A nanobody against an Acidobacteriota PBP domain-containing protein

Our starting design is a 126-residue nanobody that sets its three CDR loops against helices and loops of a PBP domain-containing protein from an Acidobacteriota bacterium. All structures and binding outcomes here are predictions, with no measurements behind them.

The target, possibly one domain of the full protein: MTSAAGAARRGRAGILLALLGWAVAASGEERVYKVVVNATNPVSEIKREQLATLFLNRSSRWSHGPAAAPVDQSLNSPVRTAFCKEVLRLSISGVQSYWQNRIRTDREIPPPVKSSDDEVIAHAEKNKGAVGYVSAAASLPASVKVLAIVE

The starting binder: EVQLQASGGGLVQAGGSLRLSCAASGRTSSIYAMAWFRQAPGKEREFVTAIILYFGYDSYTDSVKGRFTISRDNAKNTVYLEMNSLKPEDTAVYYCATHHSSTARKLFREGDFKYWGQGTQVTVSS

Here is the predicted structure of the unmutated complex.
Amino acid sequence: MTSAAGAARRGRAGILLALLGWAVAASGEERVYKVVVNATNPVSEIKREQLATLFLNRSSRWSHGPAAAPVDQSLNSPVRTAFCKEVLRLSISGVQSYWQNRIRTDREIPPPVKSSDDEVIAHAEKNKGAVGYVSAAASLPASVKVLAIVE
Amino acid sequence: EVQLQASGGGLVQAGGSLRLSCAASGRTSSIYAMAWFRQAPGKEREFVTAIILYFGYDSYTDSVKGRFTISRDNAKNTVYLEMNSLKPEDTAVYYCATHHSSTARKLFREGDFKYWGQGTQVTVSS
Repeated sequence: MTSAAGAARRGRAGILLALLGWAVAASGEERVYKVVVNATNPVSEIKREQLATLFLNRSSRWSHGPAAAPVDQSLNSPVRTAFCKEVLRLSISGVQSYWQNRIRTDREIPPPVKSSDDEVIAHAEKNKGAVGYVSAAASLPASVKVLAIVE
Repeated sequence: EVQLQASGGGLVQAGGSLRLSCAASGRTSSIYAMAWFRQAPGKEREFVTAIILYFGYDSYTDSVKGRFTISRDNAKNTVYLEMNSLKPEDTAVYYCATHHSSTARKLFREGDFKYWGQGTQVTVSS
């Protein structure tokens, strides 16, 4: 009397689902800068337009409440040029015209200028509302983190 | 610890010109902007003009536009006020002051200026 019912398990059909994920441009492939904030800042990403409002003094606060404290690099910094073009959608001369008009019309002043990555990092360490930008290759202490820019 | 030395005041006839200077010393690397204020007899001190030292962006009160020009010499930590077409109502003590860029968003609220010079008298006779 024979009895054998061996069910051969089969089948590992891996179905690759195409996931519609957010296109995160976090490769660093192309930006010469990265945006930095205090590590205690709960924000991990920001829309380009919102980031621009902080640097152009069109908004004075983070969306979660605290005062923002933006800083710029010097006018001749390559990271400044790239940041202004990509985030502010302004040339250096456009940024200068913007602030010349603002100080004359509303007596508003641009963000403070820092002369190096290290000075921007020091500002971000000291101020919980800080936001700045540094060379993409800059080493960051644990007290400072990268903020992703999204569209 | 910034010290400010204002000079160049004097007596001038209406339509005349004067040039004021304000030299900063001490911890000048912390200075973001320098301004001129003036106080006429019996009046409150008022803003005249300011310049952001790094950028050269300037602002003027309306009554002096086109007549007064602020300029800077960053190597000497000095600002100048060229005053032309002077009028009797420009008679005042002129003070220079320094603004230090911390969290301030506006240039010339008087309370935001940290260090002040002693002033220099400008008298415009008719």

Numbering runs sequentially along each chain, not by an antibody scheme. In CDR1, Tyr32 rests on target Ile109. CDR2 lays Ile52, Tyr54, Phe55 and Tyr57 across a largely hydrophobic surface that includes target Leu75, Trp99, Ile103 and Pro110. In CDR3, Arg105 and Leu107 pair backbone to backbone with target Ile109 and Arg107. Each candidate changes the binder and is compared with the template, the best design so far.

The first candidate, Tyr57Thr/Asp58Val/Ser59Asp, is predicted to bind far more weakly. Threonine cannot reach target Gln96, Trp99 and Pro110 as the ring did, and valine forfeits the salt bridge to target Arg104. A new bridge from Asp59 to target Arg107 apparently cannot compensate.

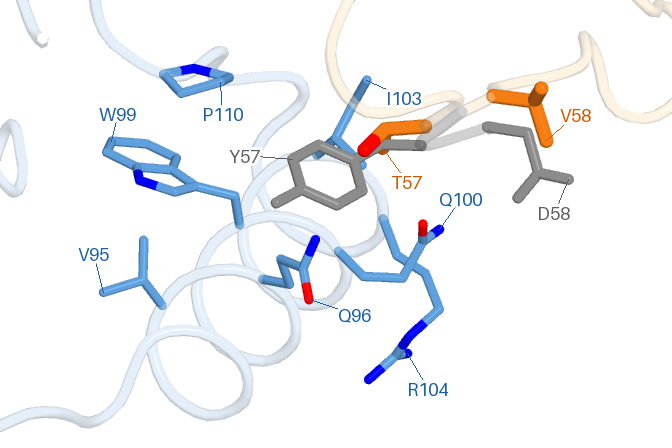
Tyr57Thr and Asp58Val, old side chains gray and new ones orange, with target residues including Trp99, Ile103 and Arg104 in blue. Only one of the repeated predictions is pictured each time, with dashes for its possible hydrogen bonds; the text follows the consensus of the predictions, so the two can differ.

With Tyr32Asn/Tyr57Phe, predicted affinity rises, and this becomes the template. Asn32 touches target Pro112 instead of Ile109 and Pro110. Phe57 keeps a ring against target Gln96, Trp99, Gln100 and Ile103, suggesting that this helix face needs no hydroxyl. Either change could carry the gain.

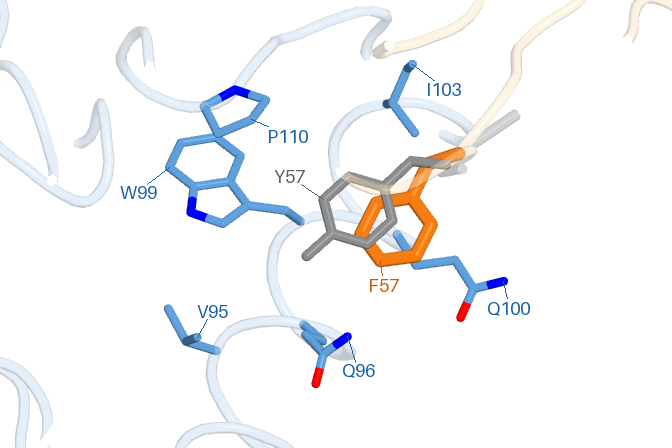
Tyr57Phe beside target Gln96, Trp99, Gln100 and Ile103.

Phe55Tyr/Ser102Pro is favored by the calculation and carried forward. Here a hydroxyl finds a partner: Tyr55 hydrogen-bonds to target Arg80 while staying against Leu75 and Pro110. Pro102 sits on target Ala69 and His123 and may stiffen CDR3.

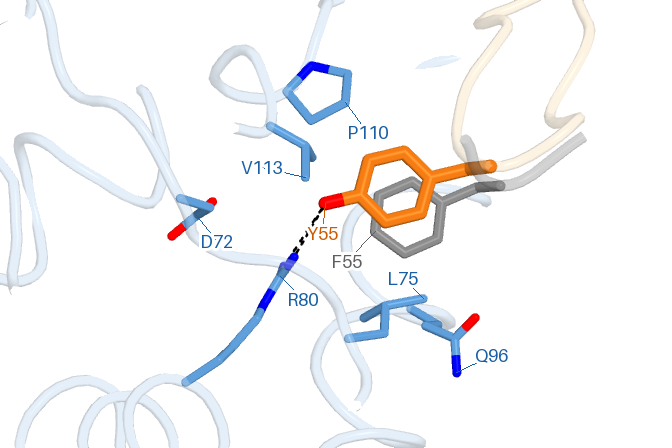
Phe55Tyr near target Leu75, Arg80 and Pro110.

Ile52Phe/Tyr54Asp/Phe57Ile brings a large predicted loss. Asp54 gains a salt bridge to target Arg80, but both it and Tyr55 lose target Leu75, and Ile57 misses target Ile103. Hydrophobic coverage may matter more than the added charge pair.

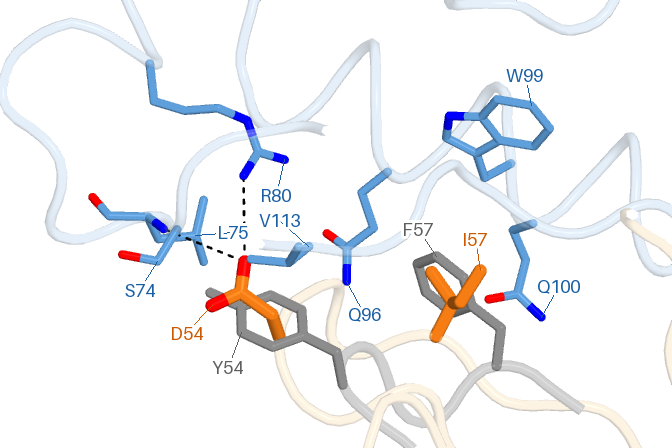
Phe57Ile and Tyr54Asp with target Leu75, Arg80 and Trp99.

Ile52Leu/Phe57Gln/Lys106Asp is predicted to diminish binding. Leu52 keeps the same partners. Gln57 bonds to the backbone of target Gln96 but abandons Trp99 and Ile103, while the charge reversal in CDR3 removes a salt bridge to target Glu108.

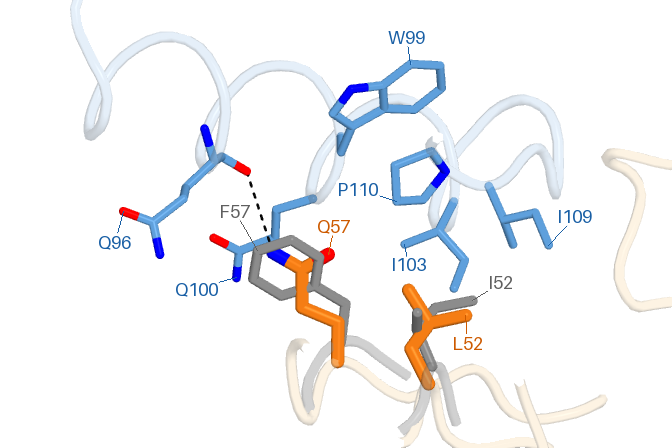
Phe57Gln and Ile52Leu with target Gln96, Trp99, Ile103 and Ile109.

Asp58Ala/Glu110Ala leaves predicted affinity about level, so the template stands. By now Asp58 only grazes the target, and Glu110 in CDR3 has no lasting contact, so there is probably little to lose.

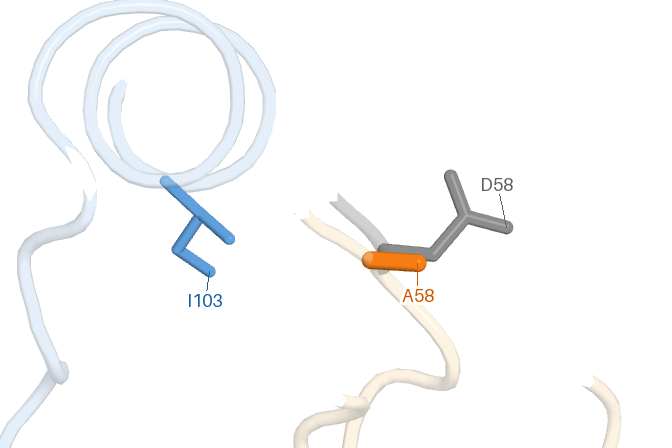
Asp58Ala next to target Ile103.

For Tyr54Trp/Ser59Trp, predicted affinity falls. Both old side chains offered hydroxyls to the target backbone, at Leu75 and Ile103, and the bulky indoles replace neither bond. Trp54 retains only target Val113.

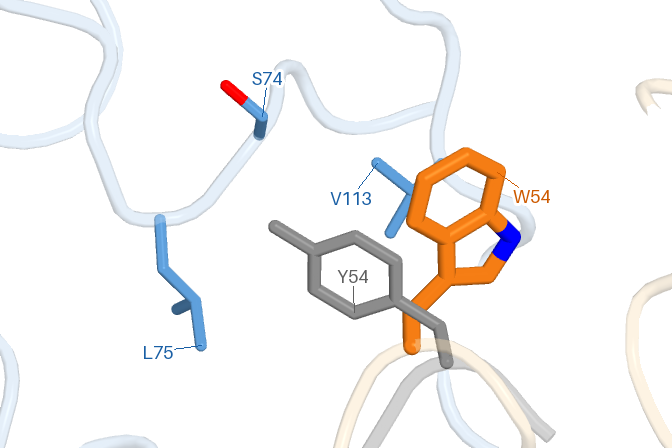
Tyr54Trp beside target Ser74, Leu75 and Val113.

Tyr54Val/Leu107Met/Phe113Tyr is predicted to boost binding and becomes the template. Val54 still covers target Leu75 and Val113, without the tyrosine's hydrogen bond. Flexible Met107 preserves the leucine's contacts and backbone pairing and also lies along target Arg107. Tyr113, in CDR3, makes no stable contact. We cannot separate the three contributions.

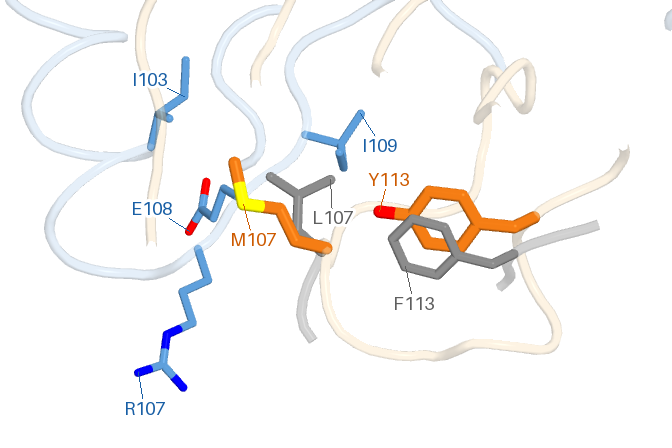
Leu107Met and Phe113Tyr, with target Ile103, Arg107 and Ile109.

The calculation strongly disfavors Phe57Tyr/Ser59Pro. The ring leaves target Trp99 and Gln100, and proline loses the serine's hydrogen bond, which in this template goes to the backbone of target Arg104. Since Tyr57 reached that helix face in the starting design, proline may be distorting CDR2.

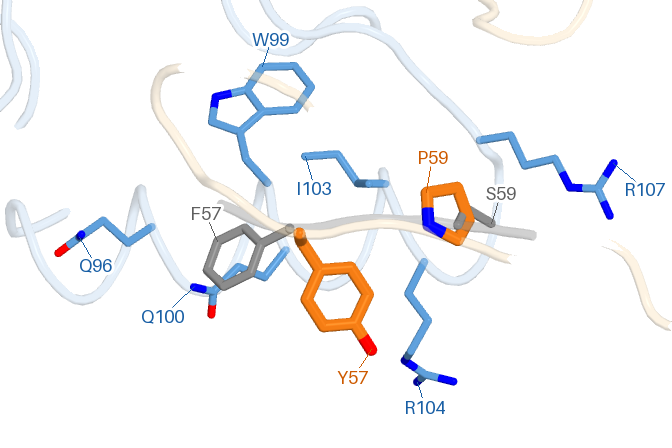
Phe57Tyr and Ser59Pro with target Trp99, Ile103 and Arg104.

Arg105Leu/Met107Gln makes no clear difference to predicted binding and is not kept. Leu105 lets go of target Ser60 and Ala68, while Gln107 adds hydrogen bonds to the target backbone at Ile103 and Glu108. Both main-chain pairings survive, and the rest may cancel out.

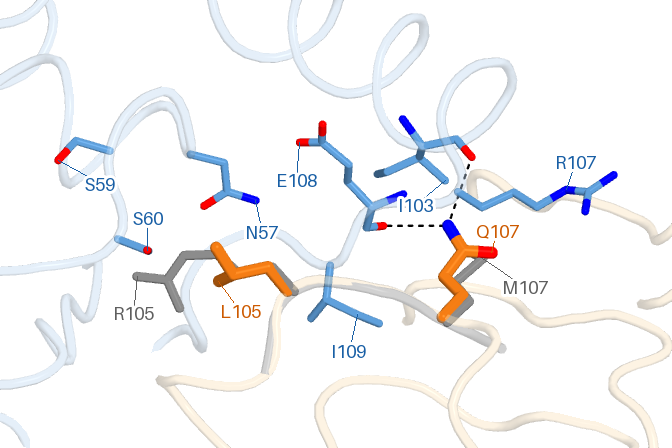
Arg105Leu and Met107Gln with target Asn57, Arg107 and Ile109.

Predicted affinity falls sharply with Ile52Tyr/Met107Gln. Gln107 makes the same contacts as in the previous candidate, which casts suspicion on Tyr52. Yet the tyrosine keeps the isoleucine's partners and adds a bond to the backbone of target Pro111, so the contacts do not explain the loss.

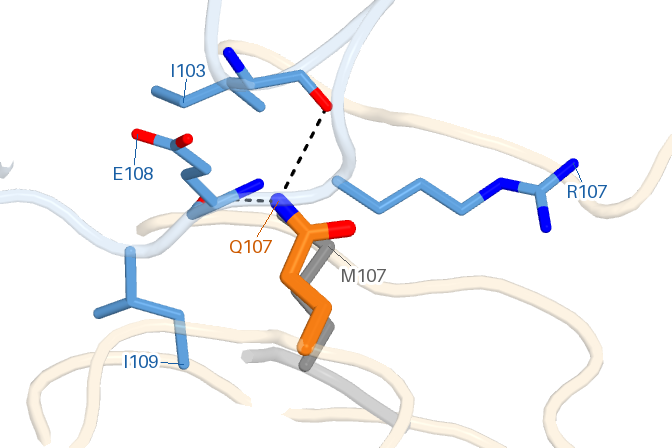
Met107Gln among target Ile103, Arg107, Glu108 and Ile109.

Ile52Pro/Ala104Thr/Arg105Ser is predicted to bind more weakly. Pro52 no longer reaches target Ile109. Short Ser105 holds its backbone pairing but gives up target Asn57, Ser60 and Ala68, and Thr104 recovers only the first of these.

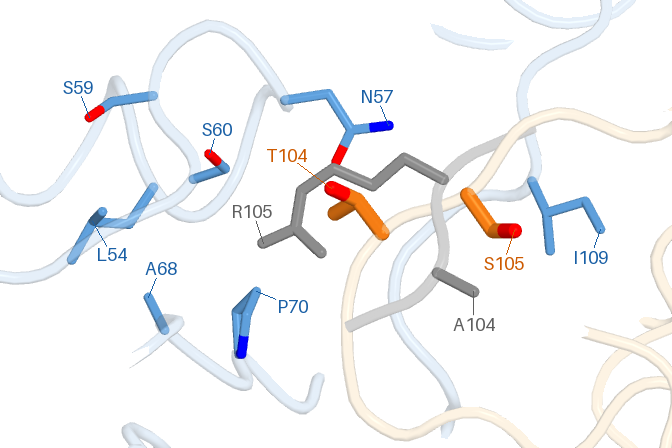
Arg105Ser and Ala104Thr near target Asn57, Ser60 and Ala68.

In CDR1, Asn32Lys/Ala33Tyr produces a steep predicted loss. The template's Asn32 bonds to the backbone of target Pro110 and touches Pro112; lysine does neither. Tyr33 meets target Ile109 as the binder's Ile52 and Met107 lose it, suggesting that the ring crowds them out.

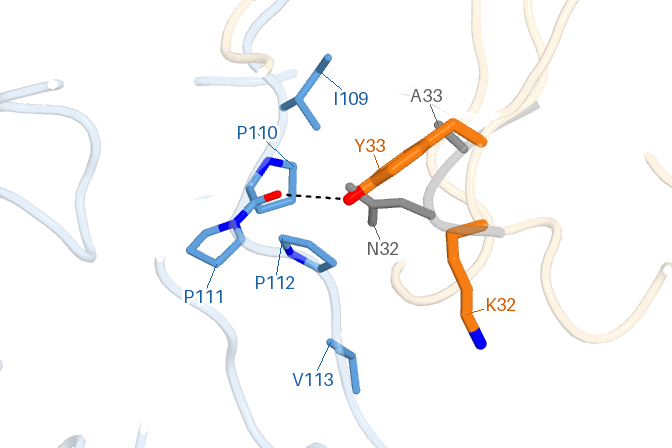
Asn32Lys and Ala33Tyr along target Ile109 through Val113.

Ile52Tyr/Ser59Gln is heavily disfavored by the calculation. Tyr52 again bonds to target Pro111, but now loses Ile103. Gln59 shifts its hydrogen bond from target Arg104 to Ile103, and the binder's Tyr60 loses its backbone bond to target Arg107. The larger side chains may fit poorly here.

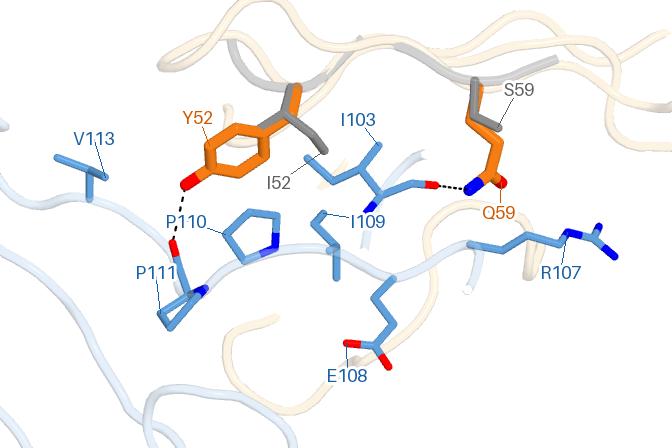
Ile52Tyr and Ser59Gln with target Ile103, Arg107 and Pro111.

Asn32Asp/Ser59Gln/Pro102Thr is predicted to diminish binding greatly. Aspartate lacks the asparagine's amide donor, and the bond to target Pro110 disappears. Thr102 keeps target His123 but loses Ala69 and Pro112. An added bond from Gln59 to the target backbone seems insufficient to offset this.

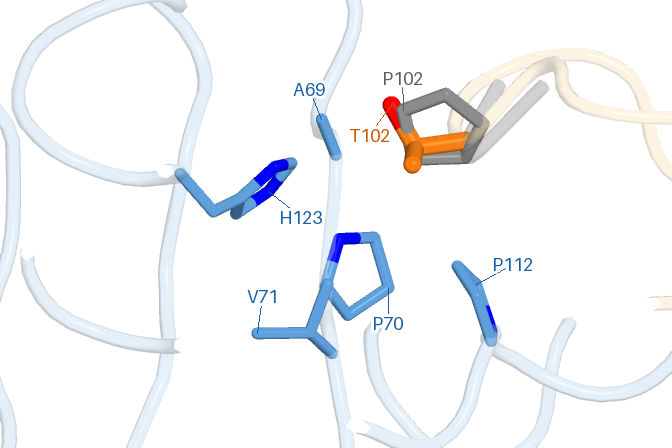
Pro102Thr with target Ala69, Pro112 and His123.

Predicted binding holds steady with Val54Ala/Lys106Gln, and the template stays. Ala54 loses target Leu75 but retains Val113, while binder position 106 only brushes the target with either side chain.

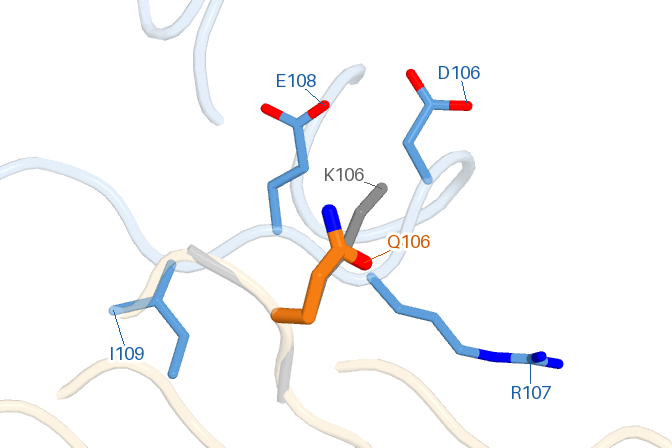
Lys106Gln beside target Asp106 through Ile109.

Ile52Arg/His99Tyr/Pro102Ser gives a severe predicted loss. The complex cannot be modelled reliably, so we have no new contacts to read. In the template, Ile52 and CDR3's His99 both touch target Ile109, and putting a charge into that hydrophobic patch is one plausible cause.

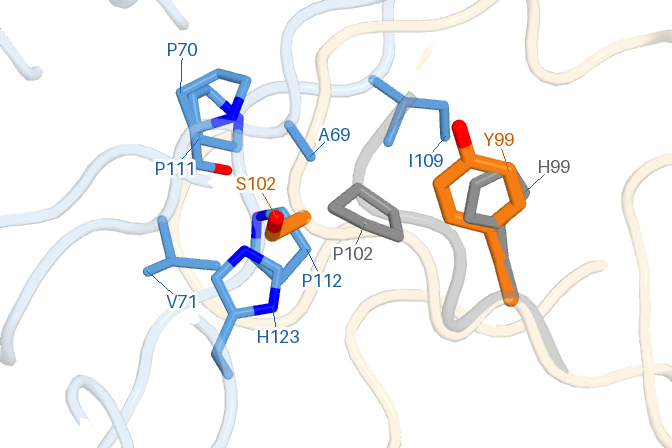
Pro102Ser and His99Tyr laid onto the template's pose, near target Ala69, Ile109 and His123.

Lys106Arg/Met107Phe is disfavored by the calculation. Arg106 stays peripheral, and Phe107 keeps the methionine's contacts while adding target Glu108. Elsewhere, however, the binder's Asn32, Ser59 and Asp62 lose polar bonds, perhaps because the rigid ring shifts the fit.

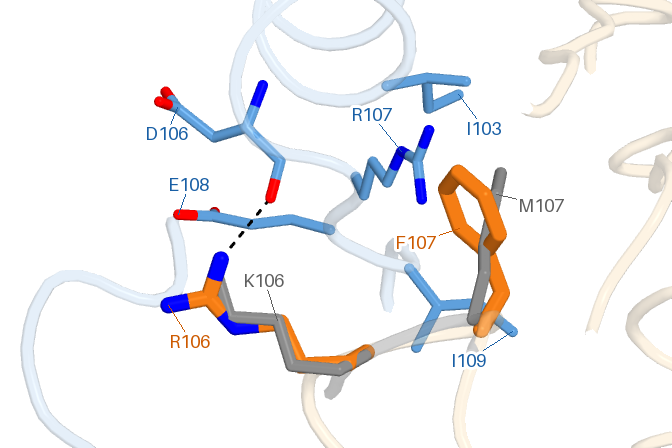
Met107Phe and Lys106Arg with target Ile103, Arg107 and Glu108.

The best design overall therefore carries Tyr32Asn/Tyr54Val/Phe55Tyr/Tyr57Phe/Ser102Pro/Leu107Met/Phe113Tyr. It is predicted to bind far more tightly than the starting design, and its interface is modelled with confidence.

Its sequence is: EVQLQASGGGLVQAGGSLRLSCAASGRTSSINAMAWFRQAPGKEREFVTAIILVYGFDSYTDSVKGRFTISRDNAKNTVYLEMNSLKPEDTAVYYCATHHSPTARKMFREGDYKYWGQGTQVTVSS

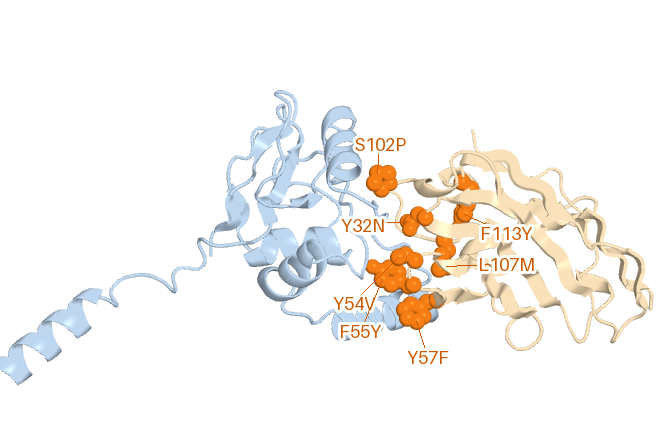
The final complex, target pale blue and binder pale orange, with side chains that differ from the start as orange spheres.

So what does this target want? Because the changes came in groups, single-position lessons are inferences. The predictions favor a hydrophobic center: Ile52 against target Ile103, Ile109 and Pro110, Phe57 on the helix bearing target Trp99, and Tyr55 combining ring contacts with a hydrogen bond to target Arg80. In CDR3 they favor proline at 102, backbone pairing through 105 and 107, and a flexible side chain such as methionine at 107. Around these, the binder's compact Asn32 and Ser59 bond to the target backbone, and framework Tyr60 and Asp62 hold target Arg107.

The calculations tolerate small hydrophobic residues at binder position 54 and some variety at 58, 106 and 110. They disfavor candidates that replace Ile52, remove the ring at 57, put bulk at 33 or exchange Ser59, even when those candidates gain a new salt bridge or hydrogen bond.